Student: The target is a phage head morphogenesis domain-containing protein from Desulfarculaceae. Its site is made mostly of helices and loops, and the binder is an 88-residue helical minibinder.

Target sequence: MVWPFSKARKKNDSPEATHRTMAEFIVEAEQEIDRQIREDPDWYKNLPYQGGLSPEEARGFEIEKRAMWKRVIYDAGRSELAGLKWVTRQDKLTCQDCRAYHGRVFAPDELRKLALVPIHLGCRCELRPVR

Starting binder: NEVKEKIENQIDFFLRYLQYKGMRVYFFIKDKLEELGDYISENGGGEDVLEVILEVIFDIIEEILEFIVEVIEFFLRFLKRIYRLLSQ

This is the structural model for those sequences.
Amino acid sequence: MVWPFSKARKKNDSPEATHRTMAEFIVEAEQEIDRQIREDPDWYKNLPYQGGLSPEEARGFEIEKRAMWKRVIYDAGRSELAGLKWVTRQDKLTCQDCRAYHGRVFAPDELRKLALVPIHLGCRCELRPVR
Amino acid sequence: NEVKEKIENQIDFFLRYLQYKGMRVYFFIKDKLEELGDYISENGGGEDVLEVILEVIFDIIEEILEFIVEVIEFFLRFLKRIYRLLSQ
Repeated sequence: MVWPFSKARKKNDSPEATHRTMAEFIVEAEQEIDRQIREDPDWYKNLPYQGGLSPEEARGFEIEKRAMWKRVIYDAGRSELAGLKWVTRQDKLTCQDCRAYHGRVFAPDELRKLALVPIHLGCRCELRPVR
Repeated sequence: NEVKEKIENQIDFFLRYLQYKGMRVYFFIKDKLEELGDYISENGGGEDVLEVILEVIFDIIEEILEFIVEVIEFFLRFLKRIYRLLSQ
């Protein structure tokens, strides 16, 4: 699999260009997911994909998904991409807010405000790079 | 029809979770190699450089082995879920 941001520009390492790691994104995602779980005691019951998964497996999946979104947004902000396209699955399980985003292209900063905090548990949407 | 939908959901979940696991490991390795490259550039020629290189290599090997085990276990659980759905 070729990572679509591998051709990111050779942006200088300005003071804000501190290297961010996937391990760091995992830690941040874990903290955020555990906070969301504490705030929603029915989180596991309401997952659209819960069938056959333990709560621990579902938690792990949500953490890895959140961390990947963080990495995609970070890499896009350091690239020459036009933005990130929000792609839903367009089925009966897609929440109404996510449906409104389908097909829209966002700047990474816009997504940080929306995706990193308001992404509900169980979201099945993807971010697709756009040149 | 209901069973088919449940199986399709499990297949989709399995493939997506594998993708996220694989990308997590890929970036862990990439980040480690970038950190090593920075270290060598800043400290090249030191006696401790070889020790740091070996430590990074072992960290990467360990991560890969953990990933392989995790994938095997996850695949077996996936097969068990599919079998249970087909047995209903």

How do they meet?

Tutor: The binder's first helix lies across target M22, F61 and M68, among charged target residues such as E64, R71 and R89. Its second helix reaches target G52 and E57. All structures and outcomes here are computed predictions, not laboratory measurements.

Student: Binder Y17 rests on target F61, and binder Y20 on target F61, K65 and M68. What do Y17Q and Y20N do together?

Tutor: Predicted binding is reduced, so the start remains the running best. Q17 still meets target F61, but N20 only grazes the tyrosine's former partners. Lost aromatic packing is a likely cause, though neither mutation is tested alone.

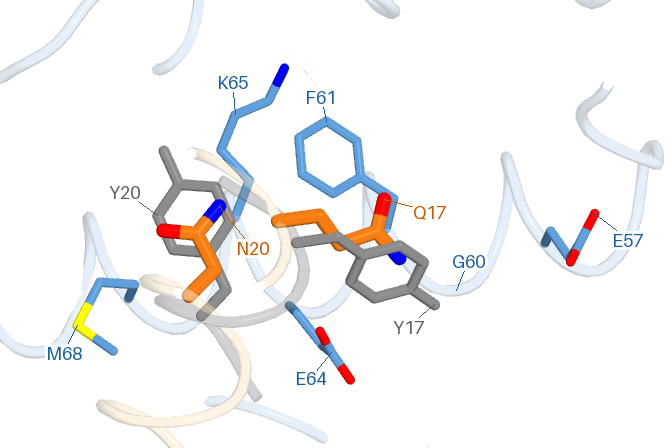
Binder Y17Q and Y20N near target F61, K65 and M68, with old side chains gray, new ones orange and target residues blue. Throughout, dashed lines are the polar contacts of just the one model drawn; the text counts only contacts that most of the models share.

Student: Binder D31 touches target T21, hydrogen-bonds to the M22 backbone and pairs with R71, while binder R77 pairs with target E57. What about D31K with R77N?

Tutor: Predicted binding is greatly reduced, and the variant cannot be placed reliably. Plausibly, it suffers from giving up both salt bridges and bringing a positive charge toward target R71.

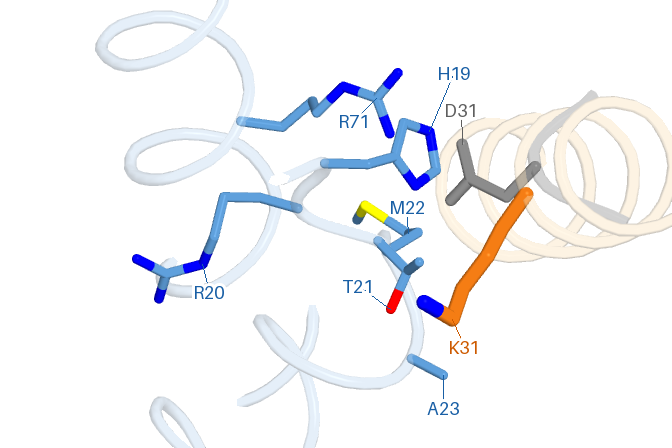
Binder D31K, overlaid on the earlier pose, near target T21, M22 and R71.

Student: Binder R24 lies against target I26 and forms a salt bridge with E64. How does R24K fare?

Tutor: It is computed to be favorable and becomes the running best. The binder shifts, and K24 keeps the bridge to target E64 while leaving I26. Lysine may fit this charge pair more comfortably, but the contacts alone don't explain the gain.

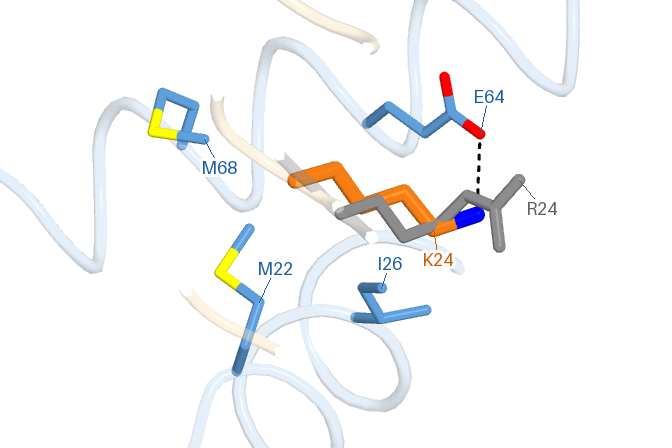
Binder R24K beside target I26 and E64.

Student: Further along the first helix, binder Y39 leans on target F5. What comes of Y39L?

Tutor: Predicted binding is essentially unchanged, so Y39 stays. The pose moves and leucine finds no lasting partner, suggesting that the contact with target F5 is dispensable.

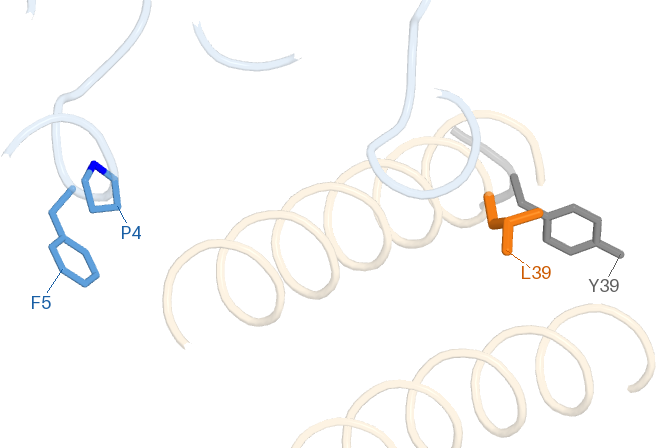
Binder Y39L with target P4 and F5.

Student: Binder E42 has no stable contact with the target. And E42D?

Tutor: The mutation is computed to be about neutral and is not kept. Although the pose shifts, the shorter acid also stays unengaged, which probably explains the indifference.

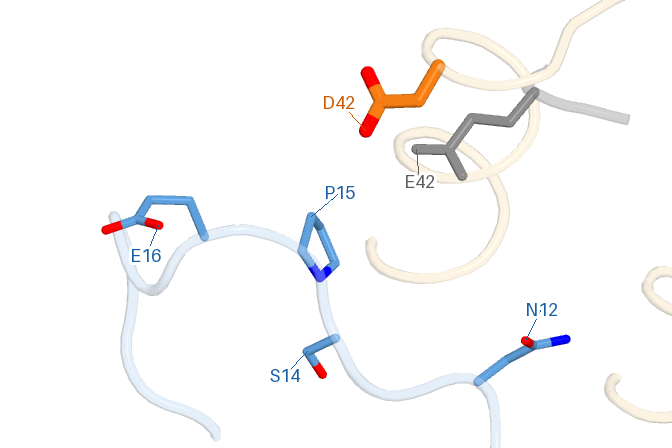
Binder E42D with target N12, S14, P15 and E16.

Student: Binder M23 sits on target M68, and binder D31 meets target T21, M22 and R71. Suppose we combine M23V and D31E?

Tutor: That pair is computed to be strongly unfavorable. In a shifted pose, V23 still touches target M68, and E31 retains the bonds to target M22 and R71 but loses T21. A branched valine or a longer acid may disturb the fit, though such similar contacts hardly explain so large a loss.

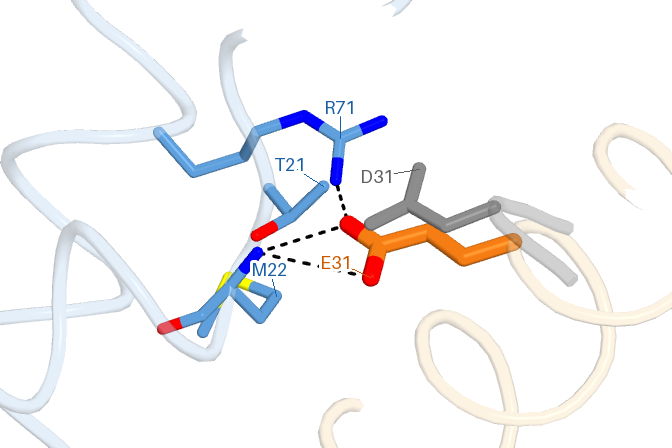
Binder D31E beside target T21, M22 and R71.

Student: On the second helix, binder R81 lies against the target loop at G51 and G52. What does R81L do?

Tutor: It leaves predicted binding about where it was, and R81 stays. The binder moves and leucine merely brushes those glycines, so close packing from this position seems to add little.

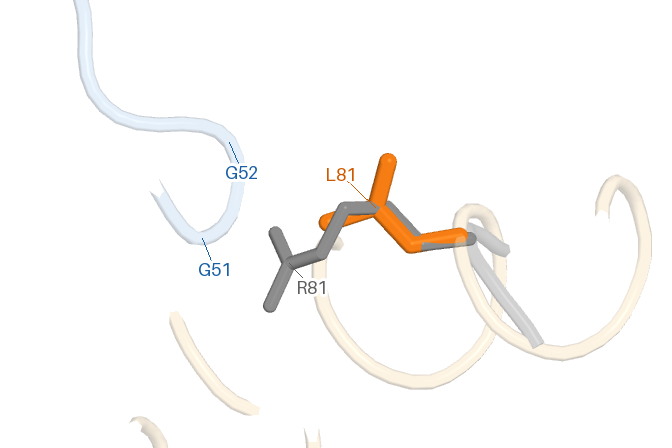
Binder R81L near target G51 and G52.

Student: Binder F13 nestles among target Y49, L53 and F61, and binder K24 pairs with target E64. What happens with F13K and K24R?

Tutor: Predicted binding falls sharply. With the pose altered, K13 keeps target Y49 and L53 and hydrogen-bonds to the G51 backbone, but loses F61. Binder R24 regains target I26 and still pairs with E64. A charge in a hydrophobic patch is probably costly, although this variant also undoes the earlier gain at position 24.

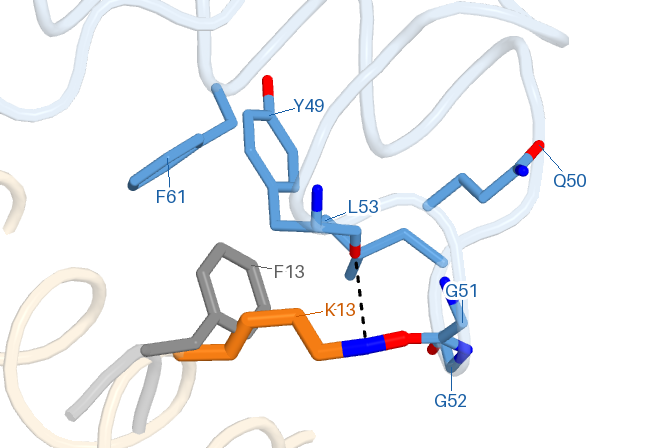
Binder F13K among target Y49, G51, L53 and F61.

Student: Take binder F13 in that same patch, and binder R81 on the target's glycines. How about F13Q with R81K?

Tutor: This variant is computed to be unfavorable. The pose shifts, Q13 touches target Y49, G52 and L53 but not F61, and K81 just skims target G51. Since position 81 tolerates leucine, losing the ring at 13 is the likelier cause.

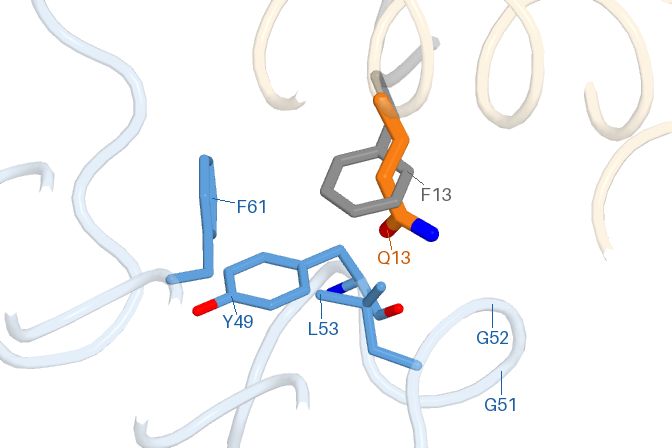
Binder F13Q among target Y49, G52, L53 and F61.

Student: On the second helix, binder V52 contacts target F5, and binder E55 grazes target P4. What of V52M with E55W?

Tutor: There is little change in predicted binding, and neither is kept. Neither larger side chain settles on the target, again suggesting that this N-terminal stretch offers little grip.

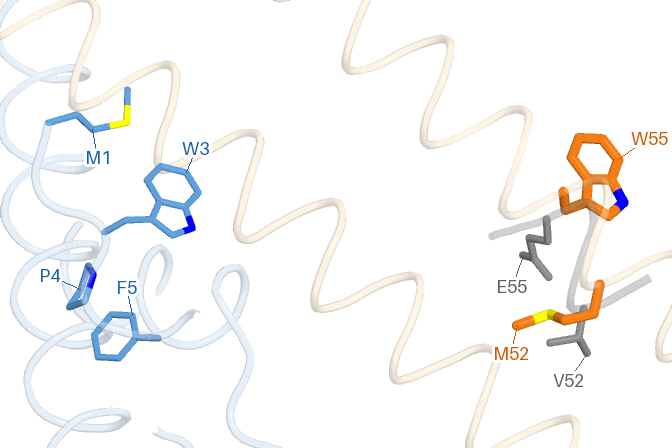
Binder V52M and E55W with target W3, P4 and F5.

Student: Binder M23 touches target M68, while binder F27 lies across target M22, M68 and R71. What follows from M23I and F27D?

Tutor: Predicted binding is severely reduced, with no dependable pose. Replacing a large ring with a small acid beside the target's methionines probably removes important hydrophobic packing, but the isoleucine may contribute too.

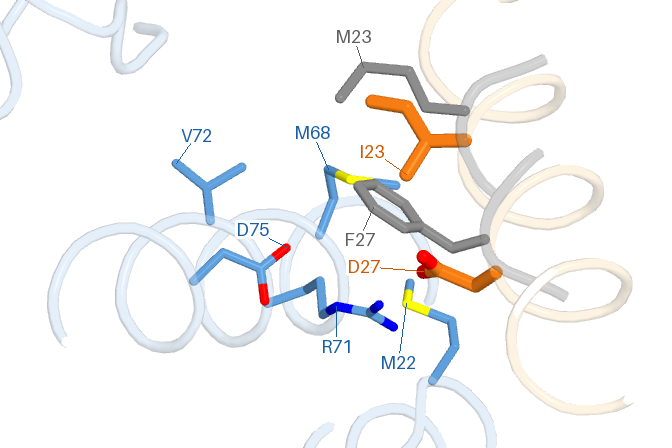
Binder M23I and F27D, overlaid on the earlier pose, near target M22, M68 and R71.

Student: What if binder M23, on target M68, changes alone, as M23R?

Tutor: Predicted binding is roughly unchanged, so methionine stays. Arginine also rests on target M68, and in the adjusted pose binder F13 gains target G51. Arginine's long, flexible stem may stand in for methionine.

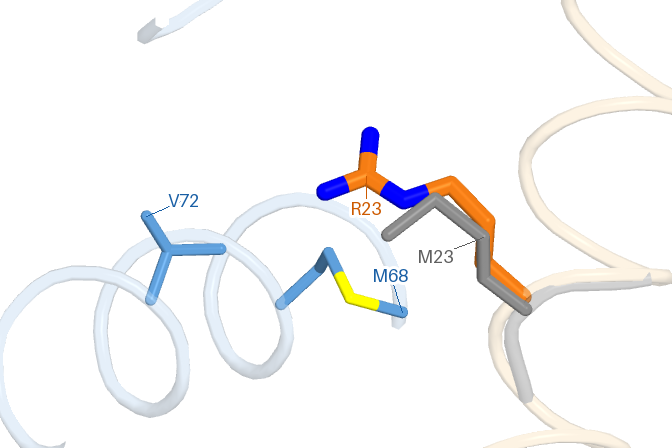
Binder M23R beside target M68 and V72.

Student: And M23Y, at that same contact with target M68?

Tutor: Here predicted binding is reduced. Tyrosine keeps target M68 and adds M1 and W3, and binder F27 also reaches target W3. However, binder R16 loses a hydrogen bond to the target's R124 backbone. The added packing may not repay the cost of accommodating a rigid ring.

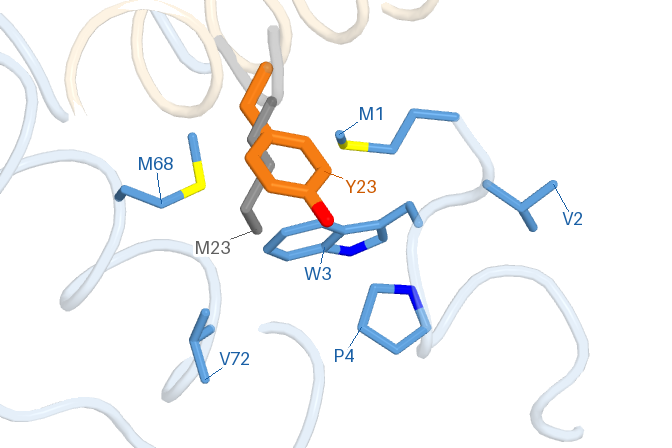
Binder M23Y with target M1, W3 and M68.

Student: Binder N9 only brushes target L93, and binder Q19 scarcely reaches target E126. What do N9Q and Q19K give?

Tutor: Predicted binding is improved, and both join K24 in the running best. Q9 lies against target Y49, and K19 forms a salt bridge with target E126. As the binder resettles, its Q10 hydrogen-bonds to target Y49, its F13 meets target G51, and its R16 nears the like-charged target K65. Both the loop contacts and the new charge pair could help; their shares cannot be separated.

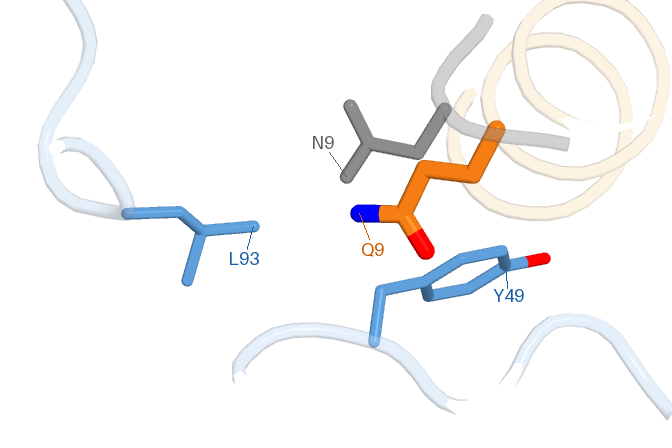
Binder N9Q with target Y49 and L93.

Student: In this running best, binder M23 still rests on target M68. How does M23H compare?

Tutor: It is computed to be unfavorable and is dropped. The pose shifts, yet histidine still touches target M68, so the contacts give no clear reason. A preference for flexible, unbranched side chains would fit all the variants at position 23.

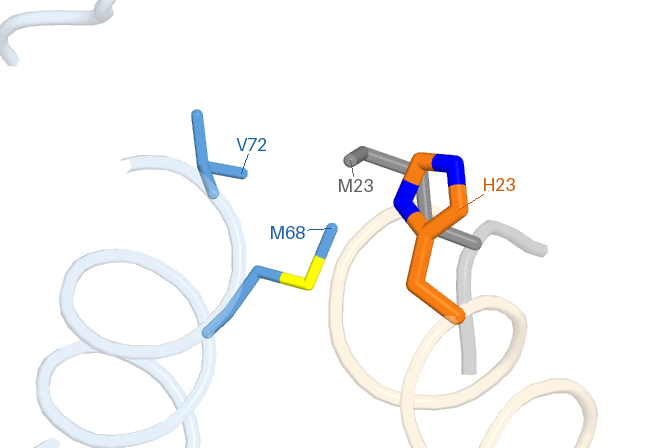
Binder M23H beside target M68 and V72.

Student: Binder R16 lies against target R124 and bonds to its backbone, close to the target's positive K65 and R89. Binder F28 has no persistent contact. What about R16D with F28L?

Tutor: Predicted binding is improved, and both are carried forward. In a shifted pose, D16 gives up target R124 and forms a salt bridge with R89, while L28 tucks against target M22, A23 and I26. Turning repulsion into attraction and adding hydrophobic packing are both plausible gains, though neither is isolated.

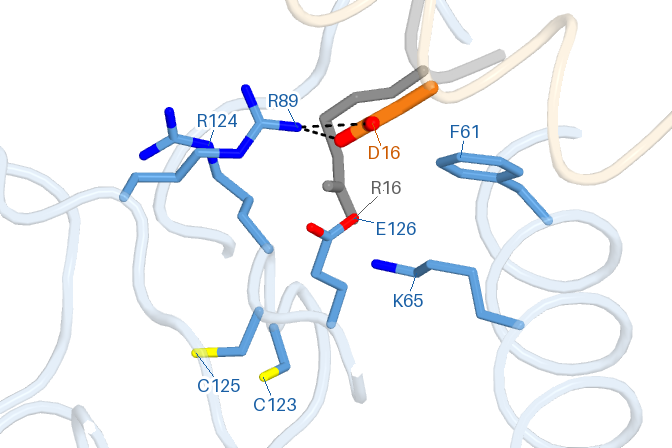
Binder R16D near target K65, R89 and R124.

Student: Which design is best overall, and what does this target want?

Tutor: The best carries N9Q, R16D, Q19K, R24K and F28L. Its predicted binding is greatly improved over the start, and its interface is modelled with confidence.

Final binder: NEVKEKIEQQIDFFLDYLKYKGMKVYFLIKDKLEELGDYISENGGGEDVLEVILEVIFDIIEEILEFIVEVIEFFLRFLKRIYRLLSQ

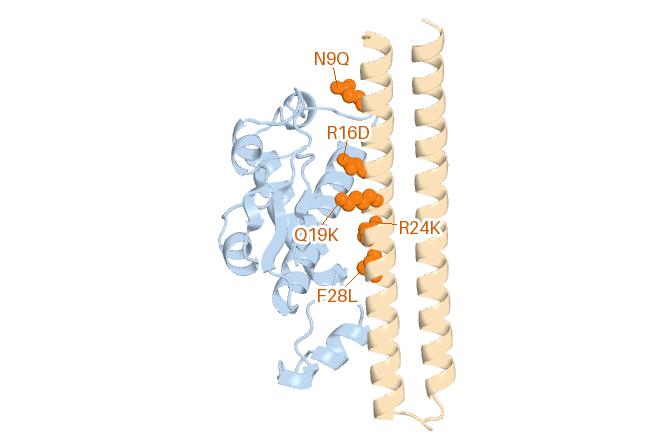
The final complex, with the target pale blue, the binder pale orange and side chains that differ from the start as orange spheres.

Tutor: The predictions favor a hydrophobic stripe along the binder's first helix. Aromatic F13, Y17, Y20 and F27 cover target Y49, L53, F61, M68 and M22, and binder L28 extends the stripe to target I26. Binder position 23 does best with a flexible, unbranched chain such as methionine.

Around that stripe, they favor complementary charges: binder D16 and D31 facing target R89 and R71, and binder K19 and K24 facing target E126 and E64. Binder Q9 and Q10 meet target Y49, and binder R77 pairs with target E57. Many of these preferences rest on paired mutations or contacts alone, so individual credit is uncertain.

The predictions argue against polar replacements at binder positions 13, 20 and 27, rings at 23 and, more tentatively, branching at 23 or replacing D31. The mutations tried at binder positions 39, 42, 52, 55 and 81 offer no clear predicted benefit.